The surface that the binder covered was mostly the outer face of a group of strands on PCu(A)C, a copper chaperone from Aquabacterium. Leucine, valine and threonine side chains lay there among several lysines and arginines, and neighboring loops contributed a proline, a serine and another lysine.

The target sequence, which may be a single domain of the protein, was: MRRHHIAFSIALGLSFSAHAGSGHSHGDAHAVKALHGGVVSEAKHLTFELVPHTDNVTLHVRDHGQPVRAEGGSARLTLLSGAAKSSLDLRPSGVGQLSAPLQQPIAAGSKVVALVKLPGKSPTQVRFAIK

The starting design was a helical minibinder of 69 residues: QSEEERVEDLFLEFVDEIQKLAEEGNLEGVREVIRRLRREAGKNPGLEDLFIDHADIFPEYLEEAEAAQ

Computed backbone of the complex, before any changes:
Amino acid sequence: MRRHHIAFSIALGLSFSAHAGSGHSHGDAHAVKALHGGVVSEAKHLTFELVPHTDNVTLHVRDHGQPVRAEGGSARLTLLSGAAKSSLDLRPSGVGQLSAPLQQPIAAGSKVVALVKLPGKSPTQVRFAIK
Amino acid sequence: QSEEERVEDLFLEFVDEIQKLAEEGNLEGVREVIRRLRREAGKNPGLEDLFIDHADIFPEYLEEAEAAQ
């Protein structure tokens, strides 16, 4: 009956940044700065930086500050803006990055969930809040 | 707010829990949450669609949990 309260058991709200960025990144005592003007989130010893451009979105992935090998990897973004939802598949587009074209800019205030798959690594889900 | 948004949020919460348990090497915990997700998906066509669309990730989390034990 009250099945929508299952979402209540795990916070999706503010836990994005705090949980992914600070809670389990004890080796990096301080949050890593954006290198490309994007939004940073950390998980599993990796630093993820999502950079929305006008007609493209790029996800940068670093391991201890060094770009990872993105070849053979992929990421699926779920974009949430108010009631609107869409998905986007990113593919390798250079060292340490995956990209996809955009039909329209990602709106400020959007929430983005990225499920990232890289060769030799477990899947990693990270969250971003677009400013 | 919409039912579709609520179902998406629920799916992402399941994946968050699975990911945390897998990092901790809690293989039985990962199995339990996957079973719970599958059961909930059987009750909700939207959640079932998401479960099917992302089905490839669950064996990978199980492998991670097993390796981290």
């Amino acid at each position: 009956m009250r099945r929508h309260h299952i979402a209540f058991s795990i916070a999706l709200g503010l836990s994005f940044s705090a949980h992914a960025g600070s809670g389990h990144s004890h080796g990096d005592a301080h949050a890593v700065k954006a290198l490309h003007g994007g939004v940073v989130s950390e998980a599993k010893h990796l630093t993820f930086e999502l950079v929305p451009h006008t007609d493209n979105v790029t996800l940068h992935v670093r391991d201890h500050g060094q770009p990872v090998r993105a070849e053979g990897g992929s990421a699926r973004l779920t974009l949430l803006s108010g009631a609107a939802k869409s998905s986007l598949d990113l593919r390798p587009s250079g060292v340490g990055q995956l990209s996809a074209p955009l039909q329209q800019p990602i709106a400020a205030g959007s929430k983005v969930v990225a499920l990232v798959k890289l060769p030799g690594k477990s899947p990693t889900q990270v969250r971003f809040a677009i400013k | 707010q919409s039912e579709e948004e609520r179902v998406e949020d629920l799916f992402l919460e399941f994946v968050d829990e699975i990911q945390k348990l897998a990092e901790e090497g809690n293989l039985e915990g990962v199995r339990e949450v996957i079973r719970r997700l599958r059961r909930e998906a059987g009750k909700n066509p939207g959640l079932e669609d998401l479960f099917i669309d992302h089905a490839d990730i669950f064996p990978e989390y199980l492998e991670e949990a097993e390796a981290a034990q």

Every structure and every effect on binding described here was computed by a predictive model, not measured.

The binder met the target with its first and third helices. On the first, Glu8 reached the target's Thr78 and Lys85, and Leu12 rested on the target's Val113. Binder residues Leu12, Val15, Asp16 and Gln19 gathered around the target's Gln125. On the third helix, His54 lay against the target's Arg76, Asp56 paired with its Lys117 and Glu64 with its Lys44, while binder residues Ile57, Glu60 and Tyr61 met the target's Pro123. Each candidate was made by swapping residues in the running best, which at the outset was this design.

The first candidate had glutamate in place of Asp53, and predicted affinity rose sharply. The aspartate, on the third helix, had made no lasting contact with the target, whereas the glutamate formed a salt bridge with the target's Arg76. The binder also shifted, bringing its Leu12 against the target's Thr78. Both side chains carry the same charge, so the likely advantage was the extra methylene group, which let the carboxylate reach the arginine. This candidate became the running best.

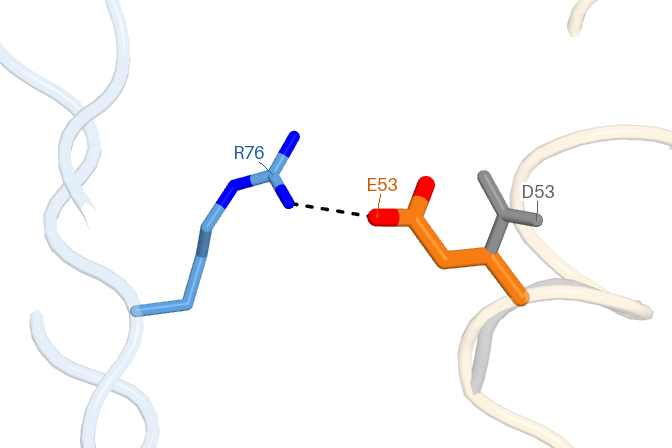
Glutamate in place of Asp53 beside the target's Arg76, with the old binder laid onto the new pose, the old side chain gray, the new one orange and the target residue blue. These views use one predicted model apiece and draw its polar contacts as dashes; some don't hold up in repeat predictions, and the text doesn't count them.

With valine in place of Ile57, the modelled interface deteriorated badly. From the third helix, isoleucine had touched the target's Leu115, Lys117 and Pro123, but valine, one carbon smaller, kept only Leu115. The binder moved, its Glu5 leaving the target's Lys85 and its Leu12 leaving the target's Thr78. In this particular sequence, the extra carbon seemed to help hold the binder in position. The swap was not kept.

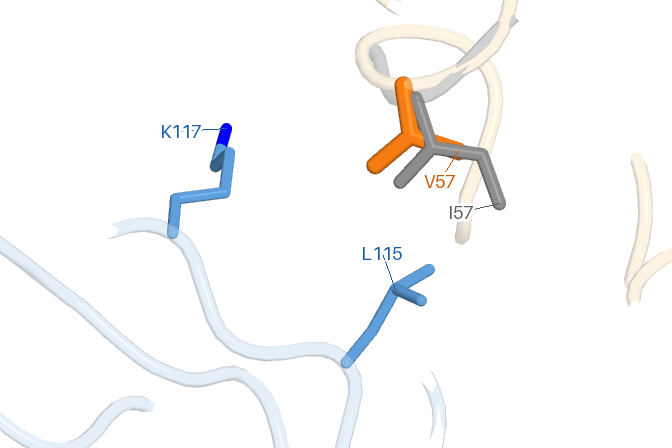
Valine in place of Ile57, with the target's Leu115 and Lys117.

Valine in place of Glu60, together with methionine in place of Glu64, was computed to be strongly unfavorable. Glu60 had rested on the target's Pro123, and Glu64 had made a salt bridge to its Lys44 and a hydrogen bond to its Ser122. The variant could not be placed reliably on the target, so its contacts were unknown. Removing acidic groups from the third helix beside a basic surface was a plausible cause, though neither swap could be blamed alone.

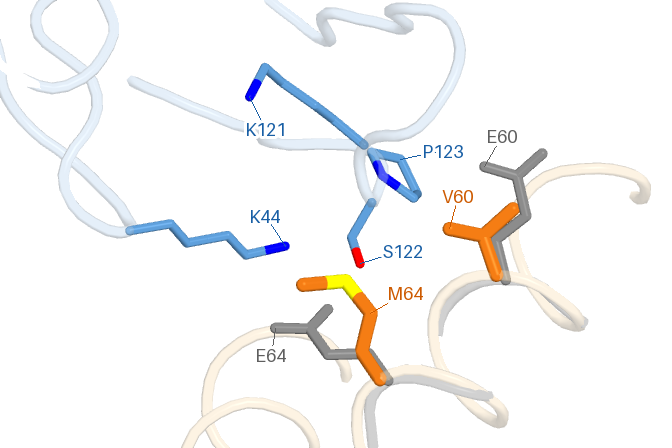
Valine in place of Glu60 and methionine in place of Glu64, laid onto the earlier pose near the target's Lys44, Lys121, Ser122 and Pro123.

The next candidate combined leucine in place of Glu8, tyrosine in place of Leu12, phenylalanine in place of Leu47 and phenylalanine in place of Tyr61. It was expected to enhance affinity greatly. On the first helix, Leu8 gave up the glutamate's polar bonds and settled against the target's Leu80 and Lys85, whose long carbon stem can accommodate a nonpolar neighbor. Tyr12 took over the hydrogen bond to the target's Thr78, lay across its Thr78, Val113 and Gln125, and made backbone hydrogen bonds with its Gln125 and Arg127.

On the third helix, Phe61 stayed on the target's Pro123 without the tyrosine's hydrogen bond, and position 47 remained out of steady contact. As the binder shifted, its Glu53 gained bonds to the target's Lys85 and Ser87, and its Glu60 paired with the target's Lys117. Some contacts lapsed, including that of binder Ile57 with the target's Pro123. Fuller coverage of the strands may have explained the gain, but no single swap could be credited. All four were carried forward.

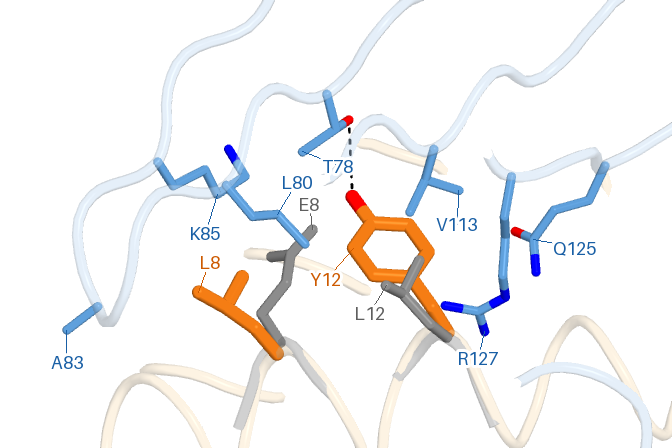
Tyrosine in place of Leu12 and leucine in place of Glu8, among target residues including Thr78, Leu80, Lys85, Val113 and Gln125.

Predicted affinity fell steeply with aspartate in place of Glu64. The glutamate had paired with the target's Lys44, while the shorter acid made only a hydrogen bond to its Ser122. In the shifted pose, binder Glu23 picked up Lys44 and binder Asp9 paired with the target's Arg127, but the binder's Leu8 and Tyr12 each lost part of their hold. Charge without sufficient reach apparently did not serve this end of the third helix, and Glu64 stayed.

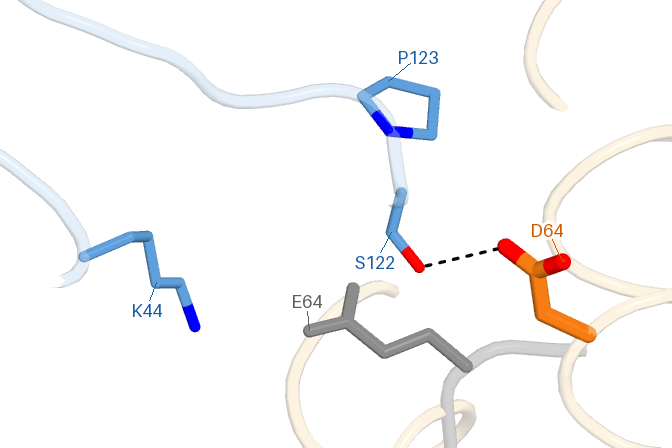
Aspartate in place of Glu64, with the target's Lys44, Ser122 and Pro123.

Another candidate carried glutamate in place of Arg6, isoleucine in place of Phe14, arginine in place of Glu23 and glutamate in place of Asp56. The set was computed to be highly unfavorable. Glu56 only grazed the target's Lys117, with which the aspartate had formed a salt bridge. Arg23 still lay against the target's Lys44, now putting like charges together. The binder shifted and its Ile14 met the target's Leu14, while position 6 made no lasting contact. Either the lost bridge or the repulsion could have contributed, and the set was dropped.

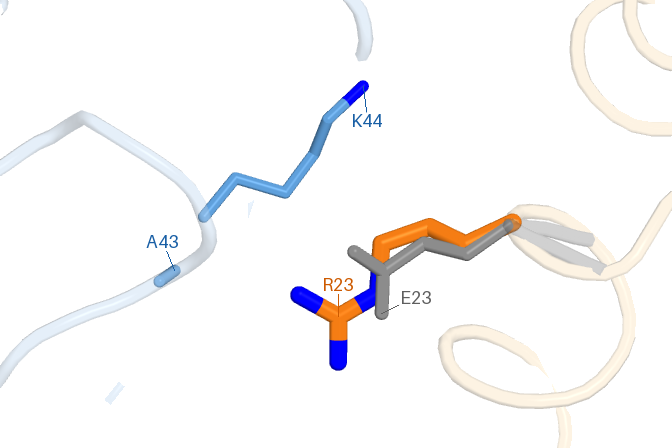
Arginine in place of Glu23, with the target's Ala43 and Lys44.

When glutamate in place of Ser2 was combined with phenylalanine in place of Gln19, valine in place of Glu23 and glutamine in place of Glu60, the modelled interface deteriorated severely. No dependable arrangement of the complex emerged. In the running best, Ser2 had scarcely reached the target, but Gln19 had bonded to the backbone of the target's Gln125, Glu23 had touched its Lys44, and Glu60 had paired with its Lys117. A phenyl ring cannot supply that hydrogen bond, nor a neutral amide that salt bridge, which suggested possible causes without separating them.

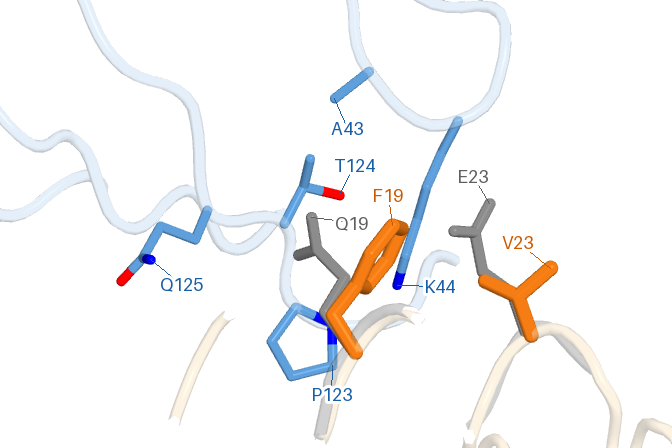
Phenylalanine in place of Gln19 and valine in place of Glu23, laid onto the earlier pose near target residues including Lys44, Thr124 and Gln125.

A candidate with proline in place of Arg6, aspartate in place of Glu13, asparagine in place of Glu40 and serine in place of Glu53 was expected to reduce affinity. Serine made only a backbone hydrogen bond with the target's Arg76, where glutamate had engaged its Arg76, Lys85 and Ser87. Asp13 gained a salt bridge to the target's Arg127, and binder positions 6 and 40 stayed off the interface. The loss at position 53 was a likely cost, and proline may also have strained the first helix. None of these swaps was retained.

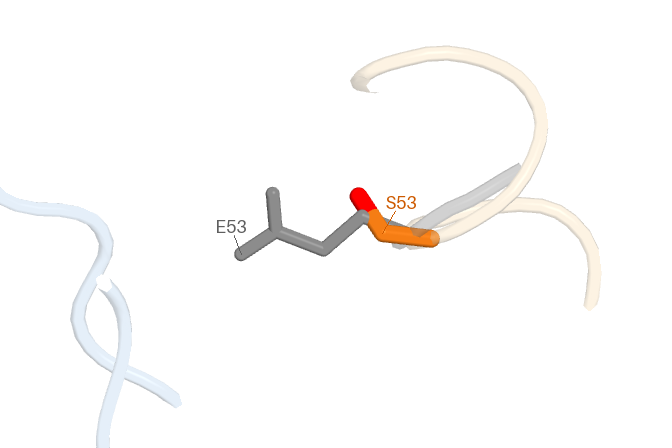
Serine in place of Glu53, with no target residue near enough to be drawn.

Tryptophan in place of Glu13 left predicted affinity essentially unchanged. Old and new side chains alike merely brushed the target's Arg127 from the first helix. The large ring seemed to find little to bury itself against, and the running best stood.

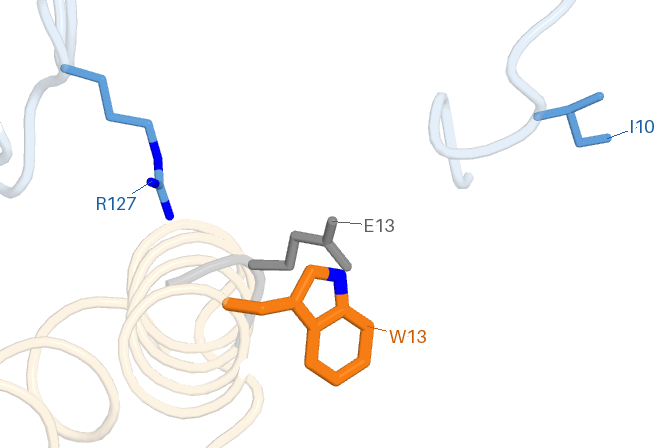
Tryptophan in place of Glu13, with the target's Ile10 and Arg127.

Next came phenylalanine in place of Leu10, isoleucine in place of Val15, methionine in place of Arg36 and asparagine in place of Asp56, and predicted affinity fell. Ile15 touched the target's Gln125 as valine had, Phe10 made no steady contact, and Met36, on the second helix, just reached the target's Phe8. The neutral Asn56 lost the salt bridge to the target's Lys117. As the binder moved, its Phe14 met the target's Phe8 and its Glu53 let go of the target's Ser87. The missing charge at position 56 was a reasonable suspect, though it was not tested alone.

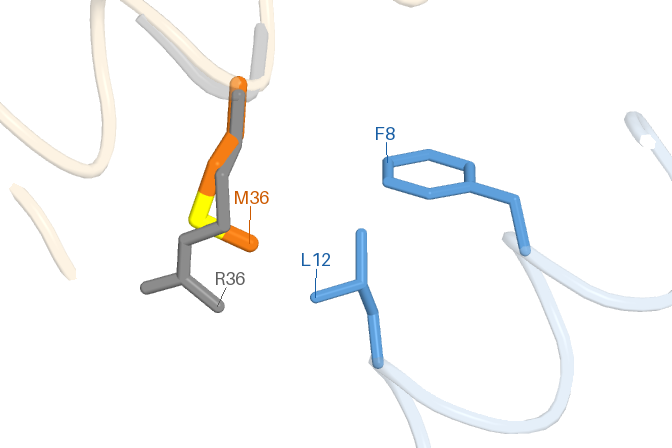
Methionine in place of Arg36, with the target's Phe8 and Leu12.

Arginine in place of Tyr12 was computed to be very unfavorable. The tyrosine had covered the target's Thr78, Val113 and Gln125, and without it the binder could not be positioned with any certainty. A flexible, positive side chain was probably a poor substitute for an aromatic ring on this partly nonpolar patch, especially with the target's Lys85 and Arg127 nearby.

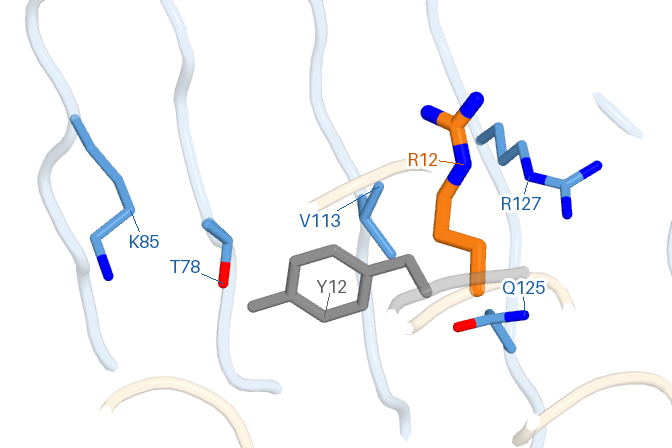
Arginine in place of Tyr12, with the target's Thr78, Lys85, Val113, Gln125 and Arg127.

Histidine in place of Gln19 was expected to reduce affinity substantially. Glutamine had lain against the target's Lys44, Thr124 and Gln125 and bonded to the backbone of Gln125. Histidine kept the Lys44 contact but bonded instead to the target's loop at Ser122 and Pro123. The first helix resettled, gaining some contacts while its Val15 left the target's Gln125 and its Tyr12 lost the backbone bond with the target's Arg127. The rigid ring may have fitted this arrangement poorly, although the contacts did not fully explain the size of the loss.

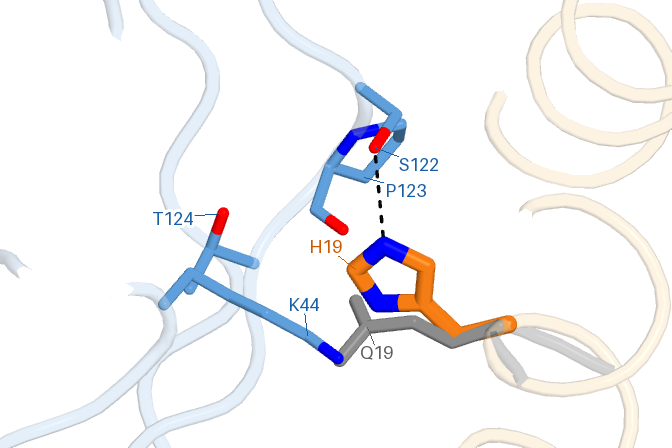
Histidine in place of Gln19, with the target's Lys44, Ser122, Pro123 and Thr124.

With aspartate in place of Glu13 and lysine in place of Gln19, predicted affinity held about level. Asp13 paired with the target's Arg127, while Lys19, like the histidine, left the target's Gln125 for its Ser122 and Pro123. The binder shifted, and among other changes its Glu53 lost the bridge to the target's Arg76. Leaving Gln125 was thus tolerable in this combination, perhaps because lysine is more flexible or because Asp13 compensated. The running best was unchanged.

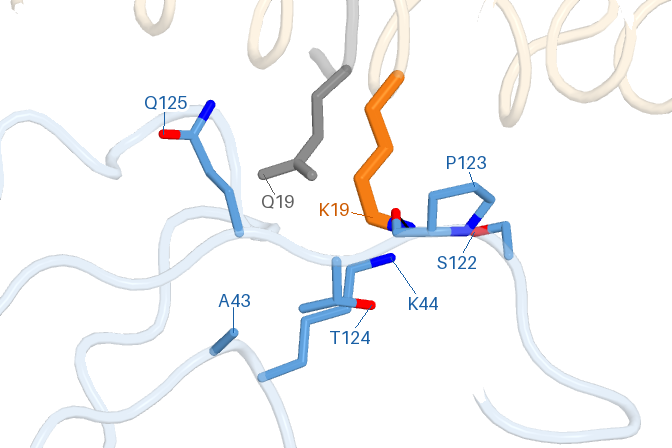
Lysine in place of Gln19, with target residues including Lys44, Ser122, Pro123 and Gln125.

Aspartate in place of Glu23 was then paired with isoleucine in place of Phe61, and the modelled interface deteriorated markedly. Asp23 no longer reached the target's Lys44, and Ile61 no longer reached its Pro123. The binder moved, and its Leu8 and Tyr12 lost contacts on the strands as well. Both new side chains seemed too short for their partners, though their shares of the loss could not be told apart.

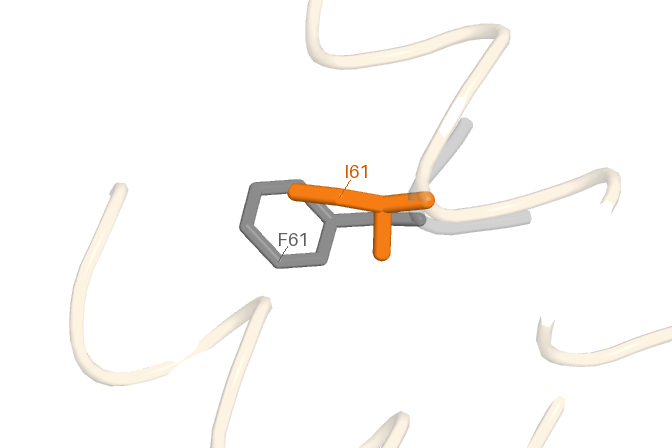
Isoleucine in place of Phe61, with no target residue near enough to be drawn.

Aspartate in place of Glu13, this time with valine in place of Ile57, was computed to be favorable. Asp13 again formed the salt bridge with the target's Arg127 that glutamate had not. Val57 gave up the target's Leu115 and only skimmed its Lys117 and Pro123, while binder residues Glu53 and His54 settled against the target's Arg76. Valine had been costly earlier, but here the binder stayed in position, possibly because the swaps adopted since had steadied it. Neither swap was tested alone in this sequence, and both entered the running best.

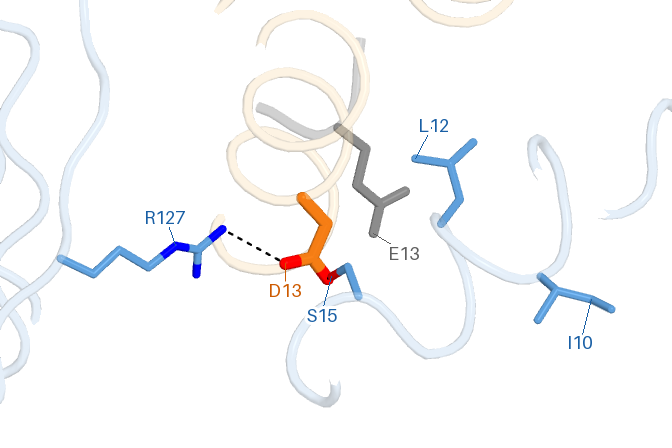
Aspartate in place of Glu13, with the target's Ile10, Leu12, Ser15 and Arg127.

With leucine in place of Phe14, the modelled interface improved. Neither side chain at this first-helix position had a lasting contact with the target, and the only other change was that binder Tyr12 no longer lay against the target's Gln125. The contacts did not explain the gain. Leu14 was carried forward.

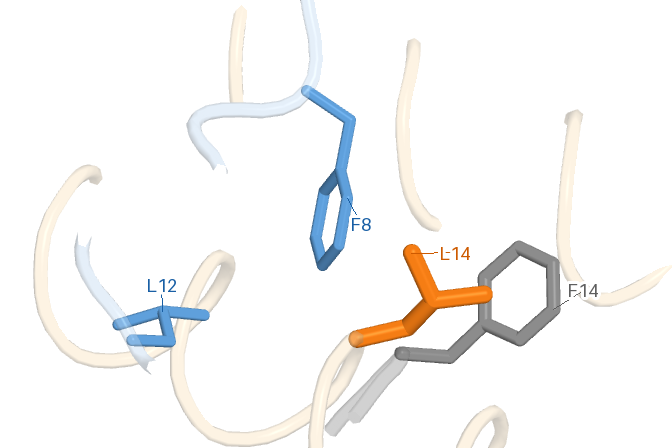
Leucine in place of Phe14, with the target's Phe8 and Leu12.

Aspartate in place of Glu53 restored the starting residue, and predicted affinity fell sharply. Glutamate had made salt bridges with the target's Arg76 and Lys85 and a hydrogen bond with its Ser87, whereas aspartate hardly reached the basic pair. Binder His54 also lost the target's Arg76 and Leu115, although binder Val57 picked up Leu115. Mirroring the first candidate, the result supported the inference that length mattered here, and Glu53 stayed.

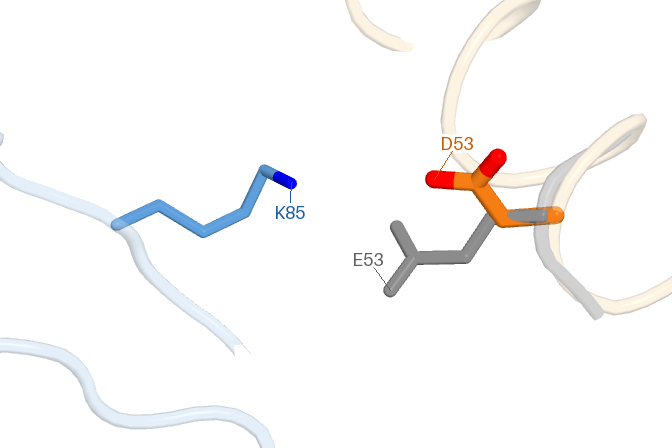
Aspartate in place of Glu53, with the target's Lys85.

Glutamine in place of Glu5 was computed to be roughly neutral. Near the start of the first helix, glutamate had rested on the target's loop at Gly82 and Ala83, while glutamine only brushed Gly82. Binder Glu53 gained a backbone hydrogen bond with the target's Arg76. Neither loop residue offered a charged partner, which may be why removing the charge mattered little. The swap was not adopted.

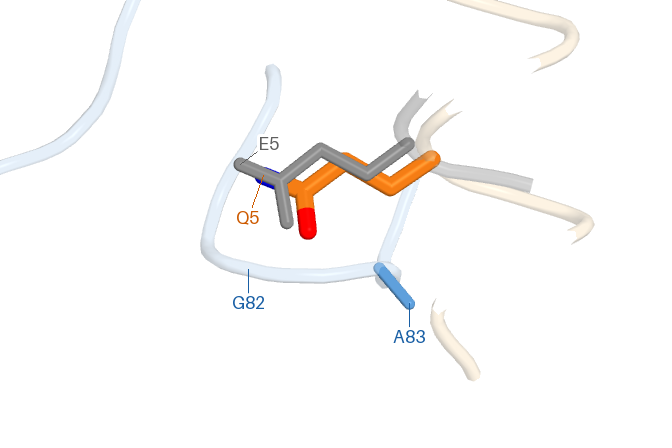
Glutamine in place of Glu5, with the target's Gly82 and Ala83.

The best design overall was the candidate that introduced Leu14: QSEEERVLDLFYDLVDEIQKLAEEGNLEGVREVIRRLRREAGKNPGFEDLFIEHADVFPEFLEEAEAAQ

It differed from the start by Leu8, Tyr12, Asp13, Leu14, Phe47, Glu53, Val57 and Phe61. Its predicted affinity was far higher than that of the starting design, and its interface was modelled with confidence.

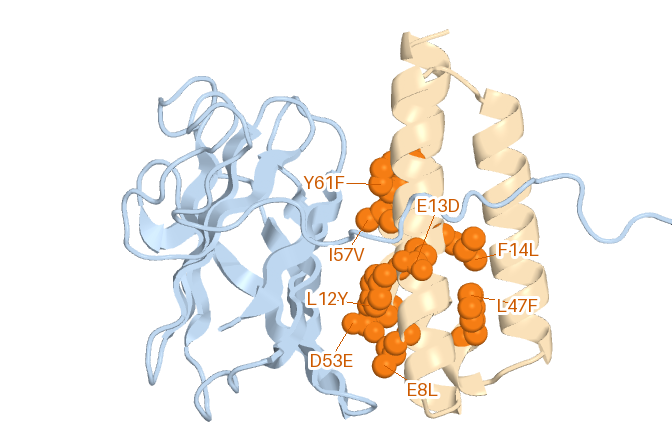
The whole final complex, with the target pale blue, the binder pale orange and the side chains that differ from the start as orange spheres.

The predictions favored a binder that covered the target's exposed nonpolar side chains and met the surrounding lysines and arginines with acids of suitable length. On the first helix, that meant tyrosine at position 12 over the target's Thr78 and Val113, and leucine at position 8 against its Leu80, although these arrived together. Binder Asp13 and Asp16 paired with the target's Arg127, and glutamine at position 19 bonded to the backbone of its Gln125.

On the third helix, the clearest preferences were for glutamate at position 53, facing the target's Arg76 and Lys85, and at position 64, facing its Lys44. Evidence from combined swaps also favored binder Asp56 and Glu60 beside the target's Lys117, and an aromatic ring at position 61 on its Pro123. Whether valine served at position 57 depended on the rest of the binder, and leucine was preferred to phenylalanine at position 14 for reasons the contacts did not reveal. The predictions argued against aspartate at binder positions 53 and 64, arginine at 12 and histidine at 19, and, less directly, against removing the negative charges that lined the third helix.